The starting design is an 83-residue minibinder that lays three helices against the chi subunit of DNA polymerase III from Gammaproteobacteria.

Target sequence: MAQINFYSLTQGDAESRLEVACRLAEKAFGLGHKIFIQVNDEQQRRQLDELLWLFKANSFIPHAIGNSGSELVEIDIKPSAVHQDVLINLSSGSCEQFQHYSRINEIVGPDKDSLDNGRRNYRFYKAQGFKPDTHKV

Starting binder: GKSKAEKRAEAYKTYYKDALAKYRKLGSLKALYAYPVFDRKFGELEREGEYKKADIIEMKADVLFDVSKEVLKEEKAMGIPPR

Predicted starting complex, target first:
């Protein structure tokens, strides 16, 4: 069964959520994992794509827009079409295709709507028999 | 203060150090294969007129190429096949 993690932001803005996603992707990439980052819409996809290129002056993460597994790090609105090691979920919905991943990282907050979505997703994974871990960031 | 050339050289050294630490773990081939991904993005940014961003990405591509050579040298010295 996948390992489920919730990363909860208590402060910051929408870009803060994207920065957490970049840091998680950088860590997993450095371990050689295949990472998929799921976003809600084209604006979020574009913002995250640009941030990953420029996130830190010393960041060196090759990535692509897409869901086909062409790069170790991919970003898309649509779910991954292939197996990935790590999902980083910035989208509103829970991962119904949880069997496609070894690790699922939910990024929630700091706004009320994101926190509400996070609580819903947490209940979804609990109902599936998972025991999610929670981290404050 | 420092000149533009001095700031660029310092940035390159920082980029190189951080990339080297990461790609020692991942392997020389990972750096070599990452280079064209960054080089392609550089060309894209240039065509879009995003010259400041393009300069950053170009430096990262240059670093990755140089890091691939250094990691390869280390792998050969240790008798490890490229990965």

The binder's first helix meets target Phe29 and the loop running from Ala57 to Phe60. Its second covers target Trp53 and Pro62, and its third crosses Trp53, Leu54 and the same loop. All structures here are computed, and the effect of each swap is inferred from the predicted interface rather than measured. Each round alters binder residues in the parent sequence, the best design so far.

## Round 1

Does the variant with Leu26Ala, Phe38Leu and Lys53Tyr bind less well than the parent sequence? Yes, it is predicted to bind far less well, and it finds no reliable pose. In the parent, binder Phe38 lies against target Trp53, Phe60, Ile61 and Pro62, Leu26 touches target Phe29, and Lys53 pairs with target Glu50. Shrinking two hydrophobic side chains and removing a charge could each do harm, so the blame cannot be divided.

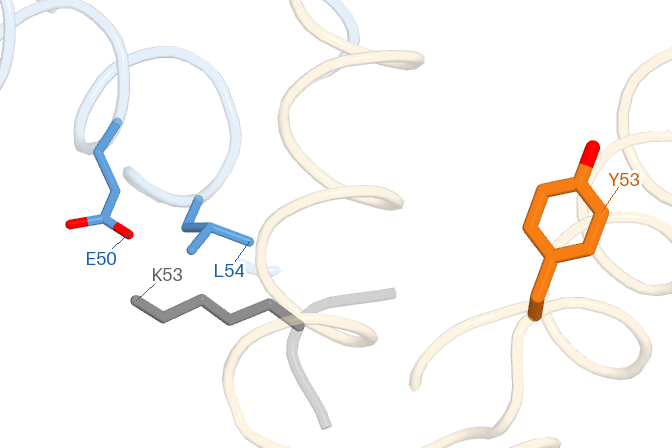
Lys53Tyr overlaid on the parent pose near target Glu50 and Leu54, with the old side chain gray, the new one orange and target residues blue. Each close-up shows one of several predicted models, with close polar atoms joined by dashes; the text follows the consensus of the predictions, so the two can differ.

## Round 2

How do Lys22Leu and Arg40Lys affect the bound state? It is predicted to be greatly destabilised, with no dependable placement for the binder. Leucine cannot keep the salt bridge from binder Lys22 to target Glu26, though it could still suit neighbouring Phe29. Binder Arg40 has no lasting target contact, so the contacts do not settle which swap matters.

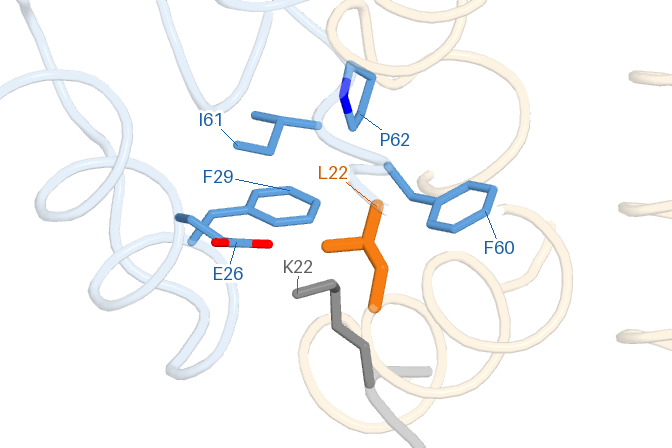
Lys22Leu overlaid on the parent pose near target Glu26 and Phe29.

## Round 3

Do Asp18Glu, Leu26Met and Lys41Leu leave affinity intact? No, predicted affinity drops sharply and the pose becomes uncertain. In the parent, binder Asp18 hydrogen-bonds to target Asn58, while Leu26 and Lys41 rest on target Phe29 and Trp53. Two of the swaps are conservative, which may mean that length and shape matter here as well as chemical class.

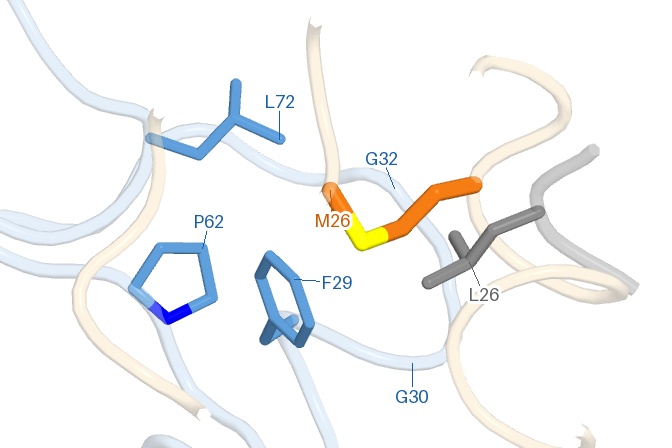
Leu26Met overlaid on the parent pose near target Phe29 and Gly30.

## Round 4

Is binding weaker with Tyr23Arg and Lys60Thr? Yes, the prediction is far weaker, without a trustworthy pose. Binder Tyr23 offers a ring to target Phe29 and a hydrogen bond to the Phe60 backbone. Binder Lys60 bonds to the backbone of target Trp53, Lys56 and Ser59. Threonine is probably too short for that job, and arginine lacks tyrosine's ring.

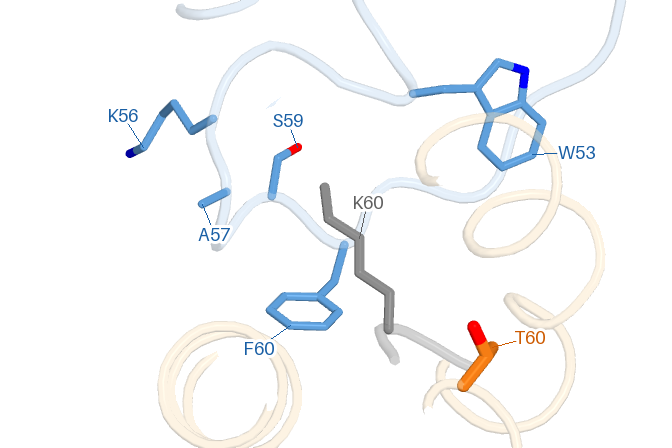
Lys60Thr overlaid on the parent pose near target Trp53, Lys56, Ser59 and Phe60.

## Round 5

What do Lys53Ile, Ile57Asp and Leu64Gln do to the bound state? They are predicted to destabilise it severely, leaving no settled arrangement. Binder Lys53 gives up the charge that pairs with target Glu50. Binder Ile57, against target Trp53 and Leu54, and Leu64, against target Phe60, both turn polar. Burying such groups, especially an aspartate, against a greasy surface is a plausible cost.

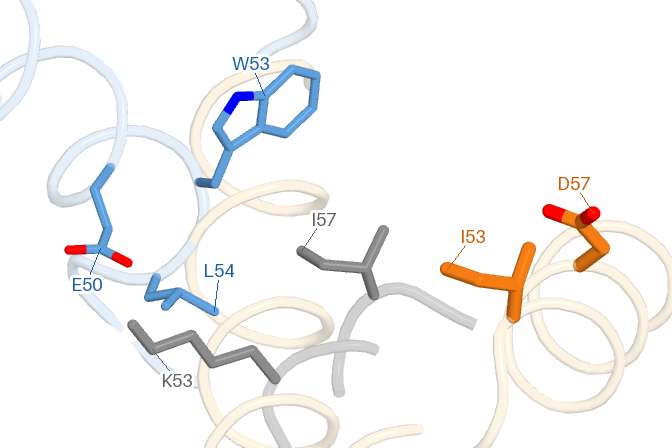
Lys53Ile and Ile57Asp overlaid on the parent pose near target Glu50, Trp53 and Leu54.

## Round 6

Is affinity preserved by Tyr15Leu, Lys22Arg and Lys41Tyr? No, it is expected to fall steeply, and no convincing complex forms. Binder Tyr15 lies along target Ala57, Asn58 and Phe60, and leucine has less reach and no polar tip. Arginine keeps the charge facing target Glu26, while tyrosine at binder position 41 brings bulk beside target Trp53. No single swap is isolated.

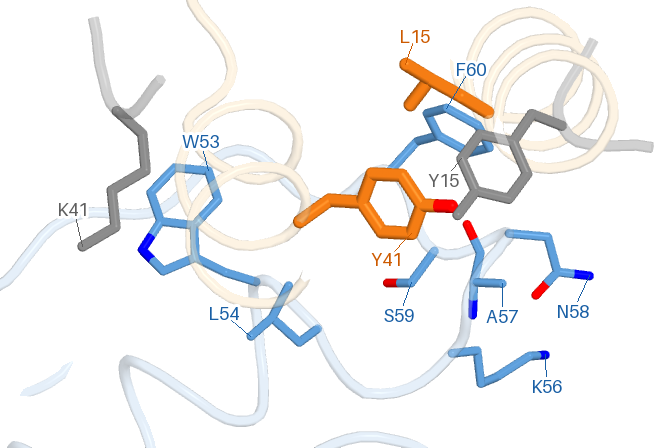
Tyr15Leu and Lys41Tyr overlaid on the parent pose near target Trp53, Ala57, Asn58 and Phe60.

## Round 7

Does the variant with Asp18Phe and Tyr23Arg bind less well? Yes, modelled binding is much poorer, and its position is unresolved. Phenylalanine cannot make the hydrogen bond from binder Asp18 to target Asn58, and the ring beside target Phe29 is again removed. Tyr23Arg has now appeared in two setbacks, though never alone.

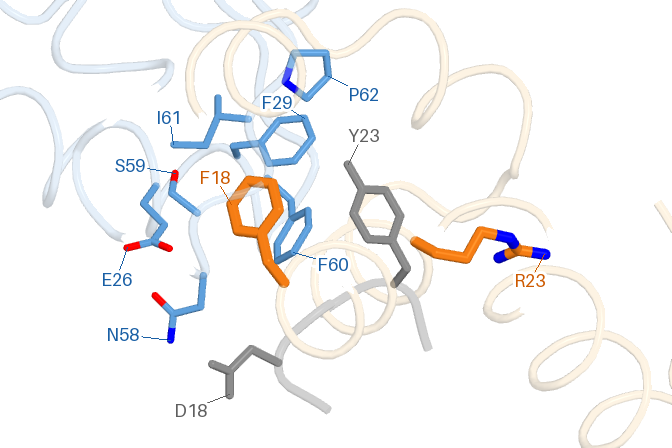
Asp18Phe and Tyr23Arg overlaid on the parent pose near target Phe29, Asn58 and Phe60.

## Round 8

How would you describe the effect of Asp18His, Ala19Ile and Lys60Arg on the bound state? It is strongly destabilised in the prediction, which yields no firm pose. Binder Ala19 sits against target Phe60, where isoleucine may not fit. The other swaps change the geometry of hydrogen-bonding groups facing the same target loop, so crowding is a reasonable guess.

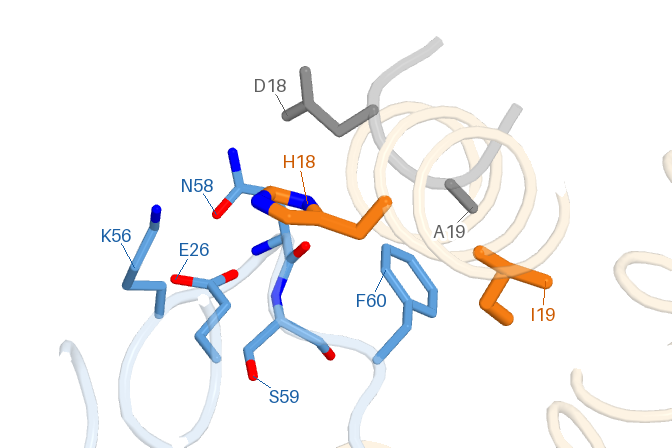
Asp18His and Ala19Ile overlaid on the parent pose near target Asn58 and Phe60.

## Round 9

Does affinity hold up with Leu26Arg and Lys53Gly? No, the computed loss is large, and the binder cannot be placed with confidence. Arginine puts a charge where binder Leu26 meets target Phe29. Glycine removes the side chain that reaches target Glu50 and Leu54, and may also loosen the binder's third helix.

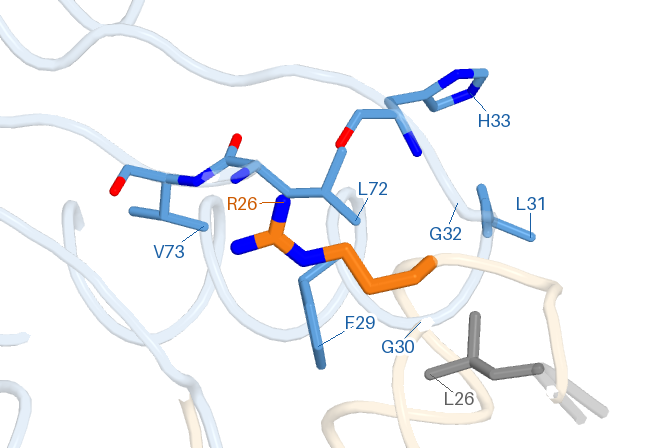
Leu26Arg overlaid on the parent pose near target Phe29, Gly30 and Leu72.

## Round 10

Do Val37Ala and Asp55Glu weaken binding? Yes, it is predicted to be weaker. Binder Val37 rests on target Trp53 and Pro62, whereas alanine only grazes them and Glu71. Binder Lys30 also loses touch with target Leu72. Neither residue at binder position 55 steadily meets the target, so the likelier cause is that alanine gives up contact and supplies nothing in exchange.

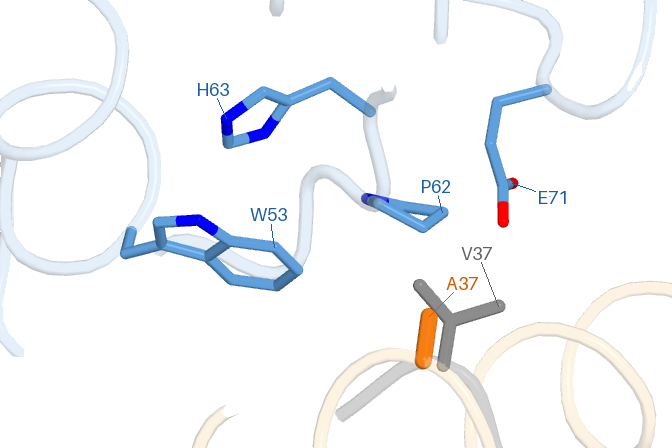
Val37Ala beside target Trp53, Pro62 and Glu71.

## Round 11

What becomes of the bound state with Tyr15Met, Ala34Ile and Ile57Met? It is predicted to be far less stable, and no clear pose emerges. Methionine cannot reproduce the hydrogen bond from binder Tyr15 to the target Ala57 backbone. Isoleucine may crowd target Pro62, which binder Ala34 touches, and Met57 changes the shape presented to target Trp53 and Leu54. Any of these could contribute.

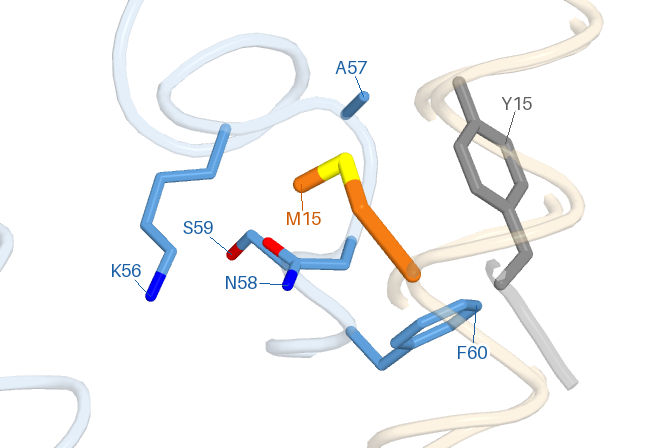
Tyr15Met overlaid on the parent pose near target Ala57, Asn58 and Phe60.

## Round 12

Do Tyr15Arg, Val37Lys and Met78Leu leave affinity unchanged? No, predicted affinity rises greatly, and this variant becomes the parent sequence. Binder Lys37 trades valine's contacts with target Trp53 and Pro62 for a salt bridge to target Glu71. Binder Arg15 still lies along target Ala57, Asn58 and Phe60 but drops tyrosine's backbone hydrogen bond, so that bond seems dispensable. Binder Lys60 gains a further hydrogen bond to target Ser59, and position 78 makes no steady target contact. The new charge pair is an attractive explanation, but the swaps are not tested separately.

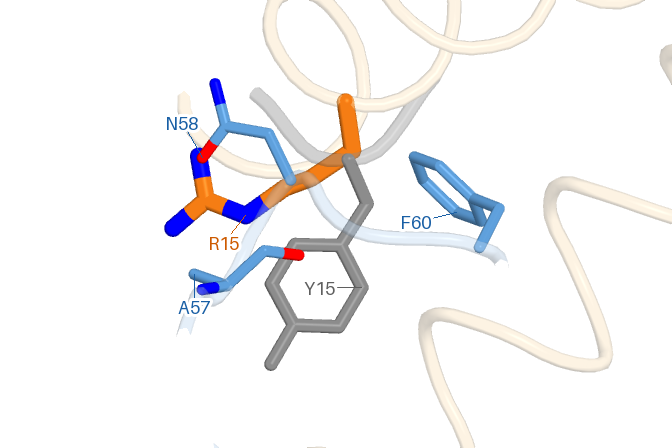
Tyr15Arg beside target Ala57, Asn58 and Phe60.

## Round 13

Does the variant with Leu26Asn and Lys37Ile bind less well than the new parent? Yes, far less well by prediction. Binder Ile37 regains target Trp53 and Pro62 but forfeits the Glu71 salt bridge. Binder Asn26 leaves target Phe29 and merely brushes Gly30. Although binder Ala31 now reaches Phe29, Tyr23 loses both that ring and its bond to the target Phe60 backbone, and Asp18 sits less snugly on target Asn58. The damage therefore seems to involve two patches.

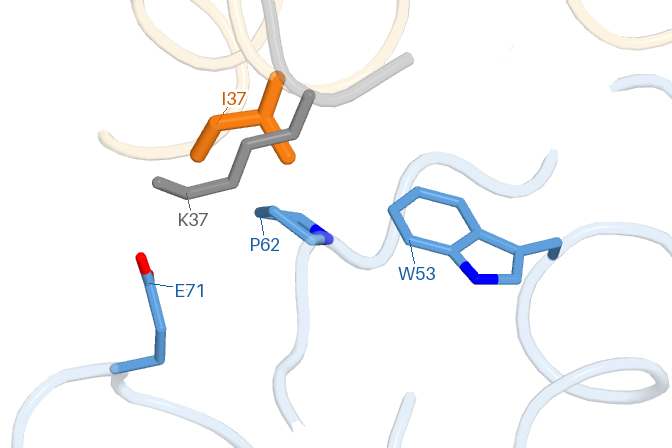
Lys37Ile beside target Trp53, Pro62 and Glu71.

## Round 14

How does the bound state respond to Lys25His and Lys60Arg? It is predicted to be much less stable. Binder His25 meets target Leu31, where lysine only skimmed Gly30. Binder Arg60 keeps lysine's backbone bonds and adds one to target Ala57, but loses the further bond to Ser59. Meanwhile binder Arg15 slips off target Ala57 and Asn58, and Lys37 lies less closely against target Glu71. The larger arginine may be displacing its neighbours, so a new hydrogen bond need not be a net gain.

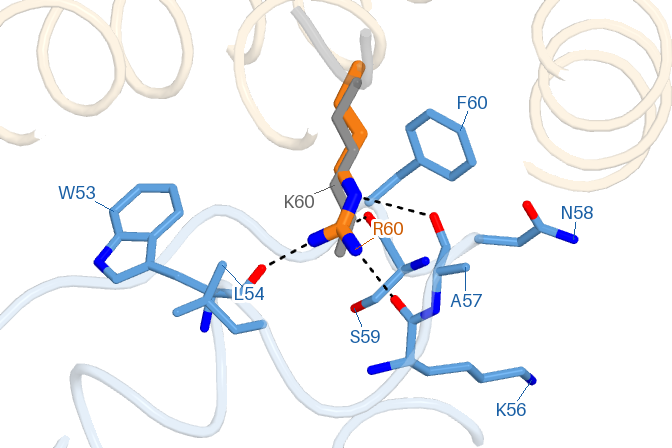
Lys60Arg beside target Trp53, Lys56, Ala57 and Ser59.

## Round 15

Does affinity survive Lys30Trp, Lys41Val and Lys60Phe? No, it is expected to drop heavily, and the pose is no longer reliable. These binder lysines meet target Leu72, Trp53 and the loop around Ser59, respectively. Phenylalanine cannot donate the hydrogen bonds of binder Lys60, which is a likely cost, though the bulky tryptophan and short valine may add to it.

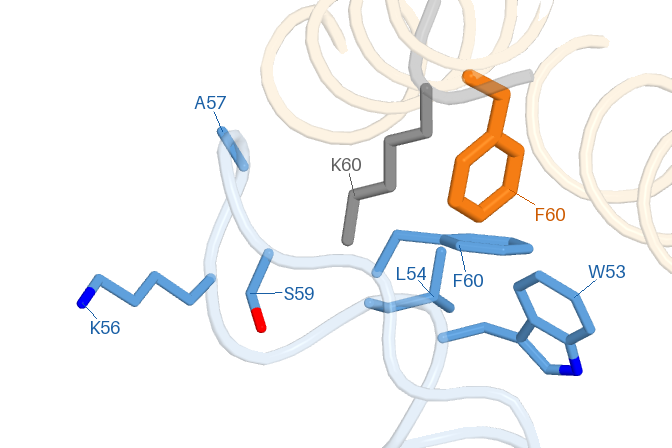
Lys60Phe beside target Trp53, Lys56, Ser59 and Phe60.

## Round 16

Is binding weaker with Thr14Ser and Lys22Leu? No, it is predicted to be stronger, and both swaps enter the parent sequence. Binder Thr14 has no steady target contact, but serine hydrogen-bonds to target Asn58, with a backbone bond as well. Binder Leu22 exchanges the salt bridge to target Glu26 for hydrophobic contact with Phe29. Either could help. Lys22Leu also featured in the round 2 setback, with a different companion and parent, a reminder that a group's outcome cannot be assigned to each member.

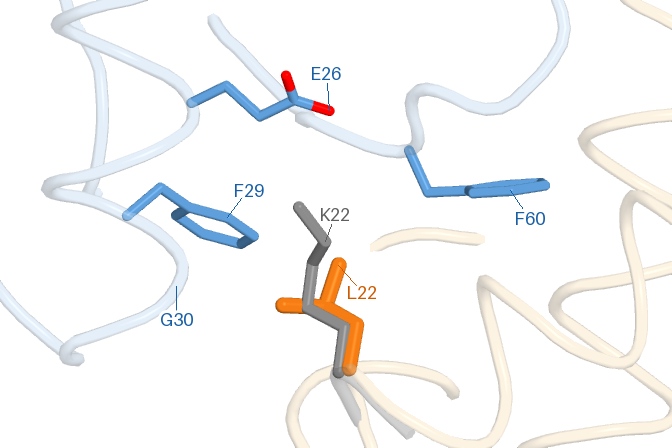
Lys22Leu beside target Glu26 and Phe29.

## Round 17

What is the impact of Arg15Leu, Lys41Asn and Ile57Met on the bound state? It is predicted to be badly destabilised, with no credible pose. Leucine may be too short to follow binder Arg15 along target Ala57, Asn58 and Phe60. The other swaps alter binder Lys41 and Ile57, which both touch target Trp53, and may leave that ring poorly covered.

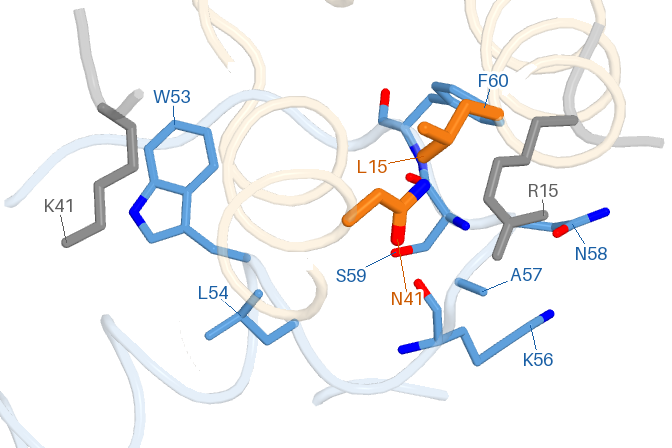
Arg15Leu and Lys41Asn overlaid on the parent pose near target Trp53, Ala57, Asn58 and Phe60.

## Round 18

Do Leu26Pro, Ile56Val and Lys60Ala leave affinity intact? No, predicted affinity drops. Binder Pro26 keeps target Phe29 and adds Gly30, Val56 still meets target Leu54, and Lys25 picks up target Leu31. Binder Ala60, however, retains only its contact with target Phe60, losing all of lysine's hydrogen bonds. Binder Ser14 also loses its backbone bond to target Asn58, and Arg15 leaves target Ala57. A looser hold on this loop probably explains the decline, though proline may also strain the first helix.

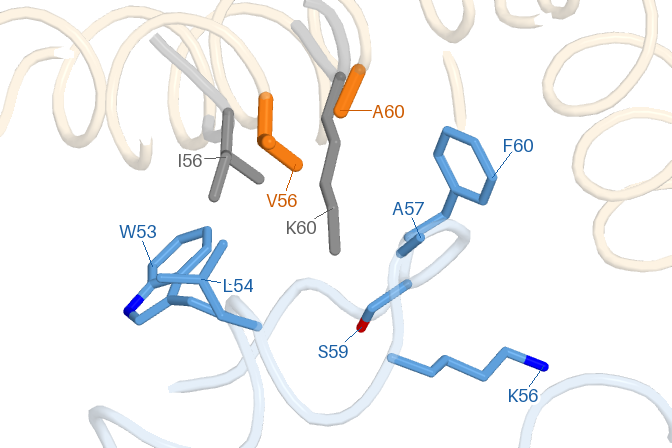
Lys60Ala and Ile56Val beside target Trp53, Leu54, Ser59 and Phe60.

## What this target wants

The best design is the one from round 16. It carries Thr14Ser, Tyr15Arg, Lys22Leu, Val37Lys and Met78Leu, has a confidently modelled interface, and is predicted to bind far better than the start.

Final binder: GKSKAEKRAEAYKSRYKDALALYRKLGSLKALYAYPKFDRKFGELEREGEYKKADIIEMKADVLFDVSKEVLKEEKALGIPPR

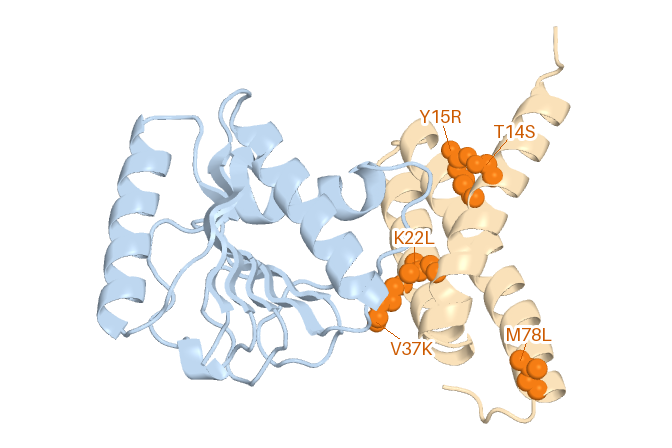
The final complex, with the target pale blue, the binder pale orange and side chains that differ from the start as orange spheres.

Because the swaps come in groups, preferences at single positions remain inferences. The predictions favor a close hydrophobic fit over target Phe29, Trp53, Leu54, Phe60 and Pro62. Binder Leu22, Tyr23 and Leu26 cover Phe29, Phe38 spans the centre, and Ile56, Ile57, Val63 and Leu64 line the third helix. Small alanines at binder positions 19 and 34 complete the fit, with the long chain of Lys41 against target Trp53.

Around that patch, the predictions favor precisely placed polar groups: binder Ser14 and Asp18 for target Asn58, a long Arg15 along the same loop, and Lys37 and Lys53 for target Glu71 and Glu50. Binder Lys60 ties down the target loop's backbone, and every variant replacing it fares worse, even with arginine. The changes to avoid, on these predictions, are shrinking the central hydrophobic residues or making them polar, enlarging the close-fitting alanines, and removing the lysines that pair with target Glu50, Glu71 and the loop backbone.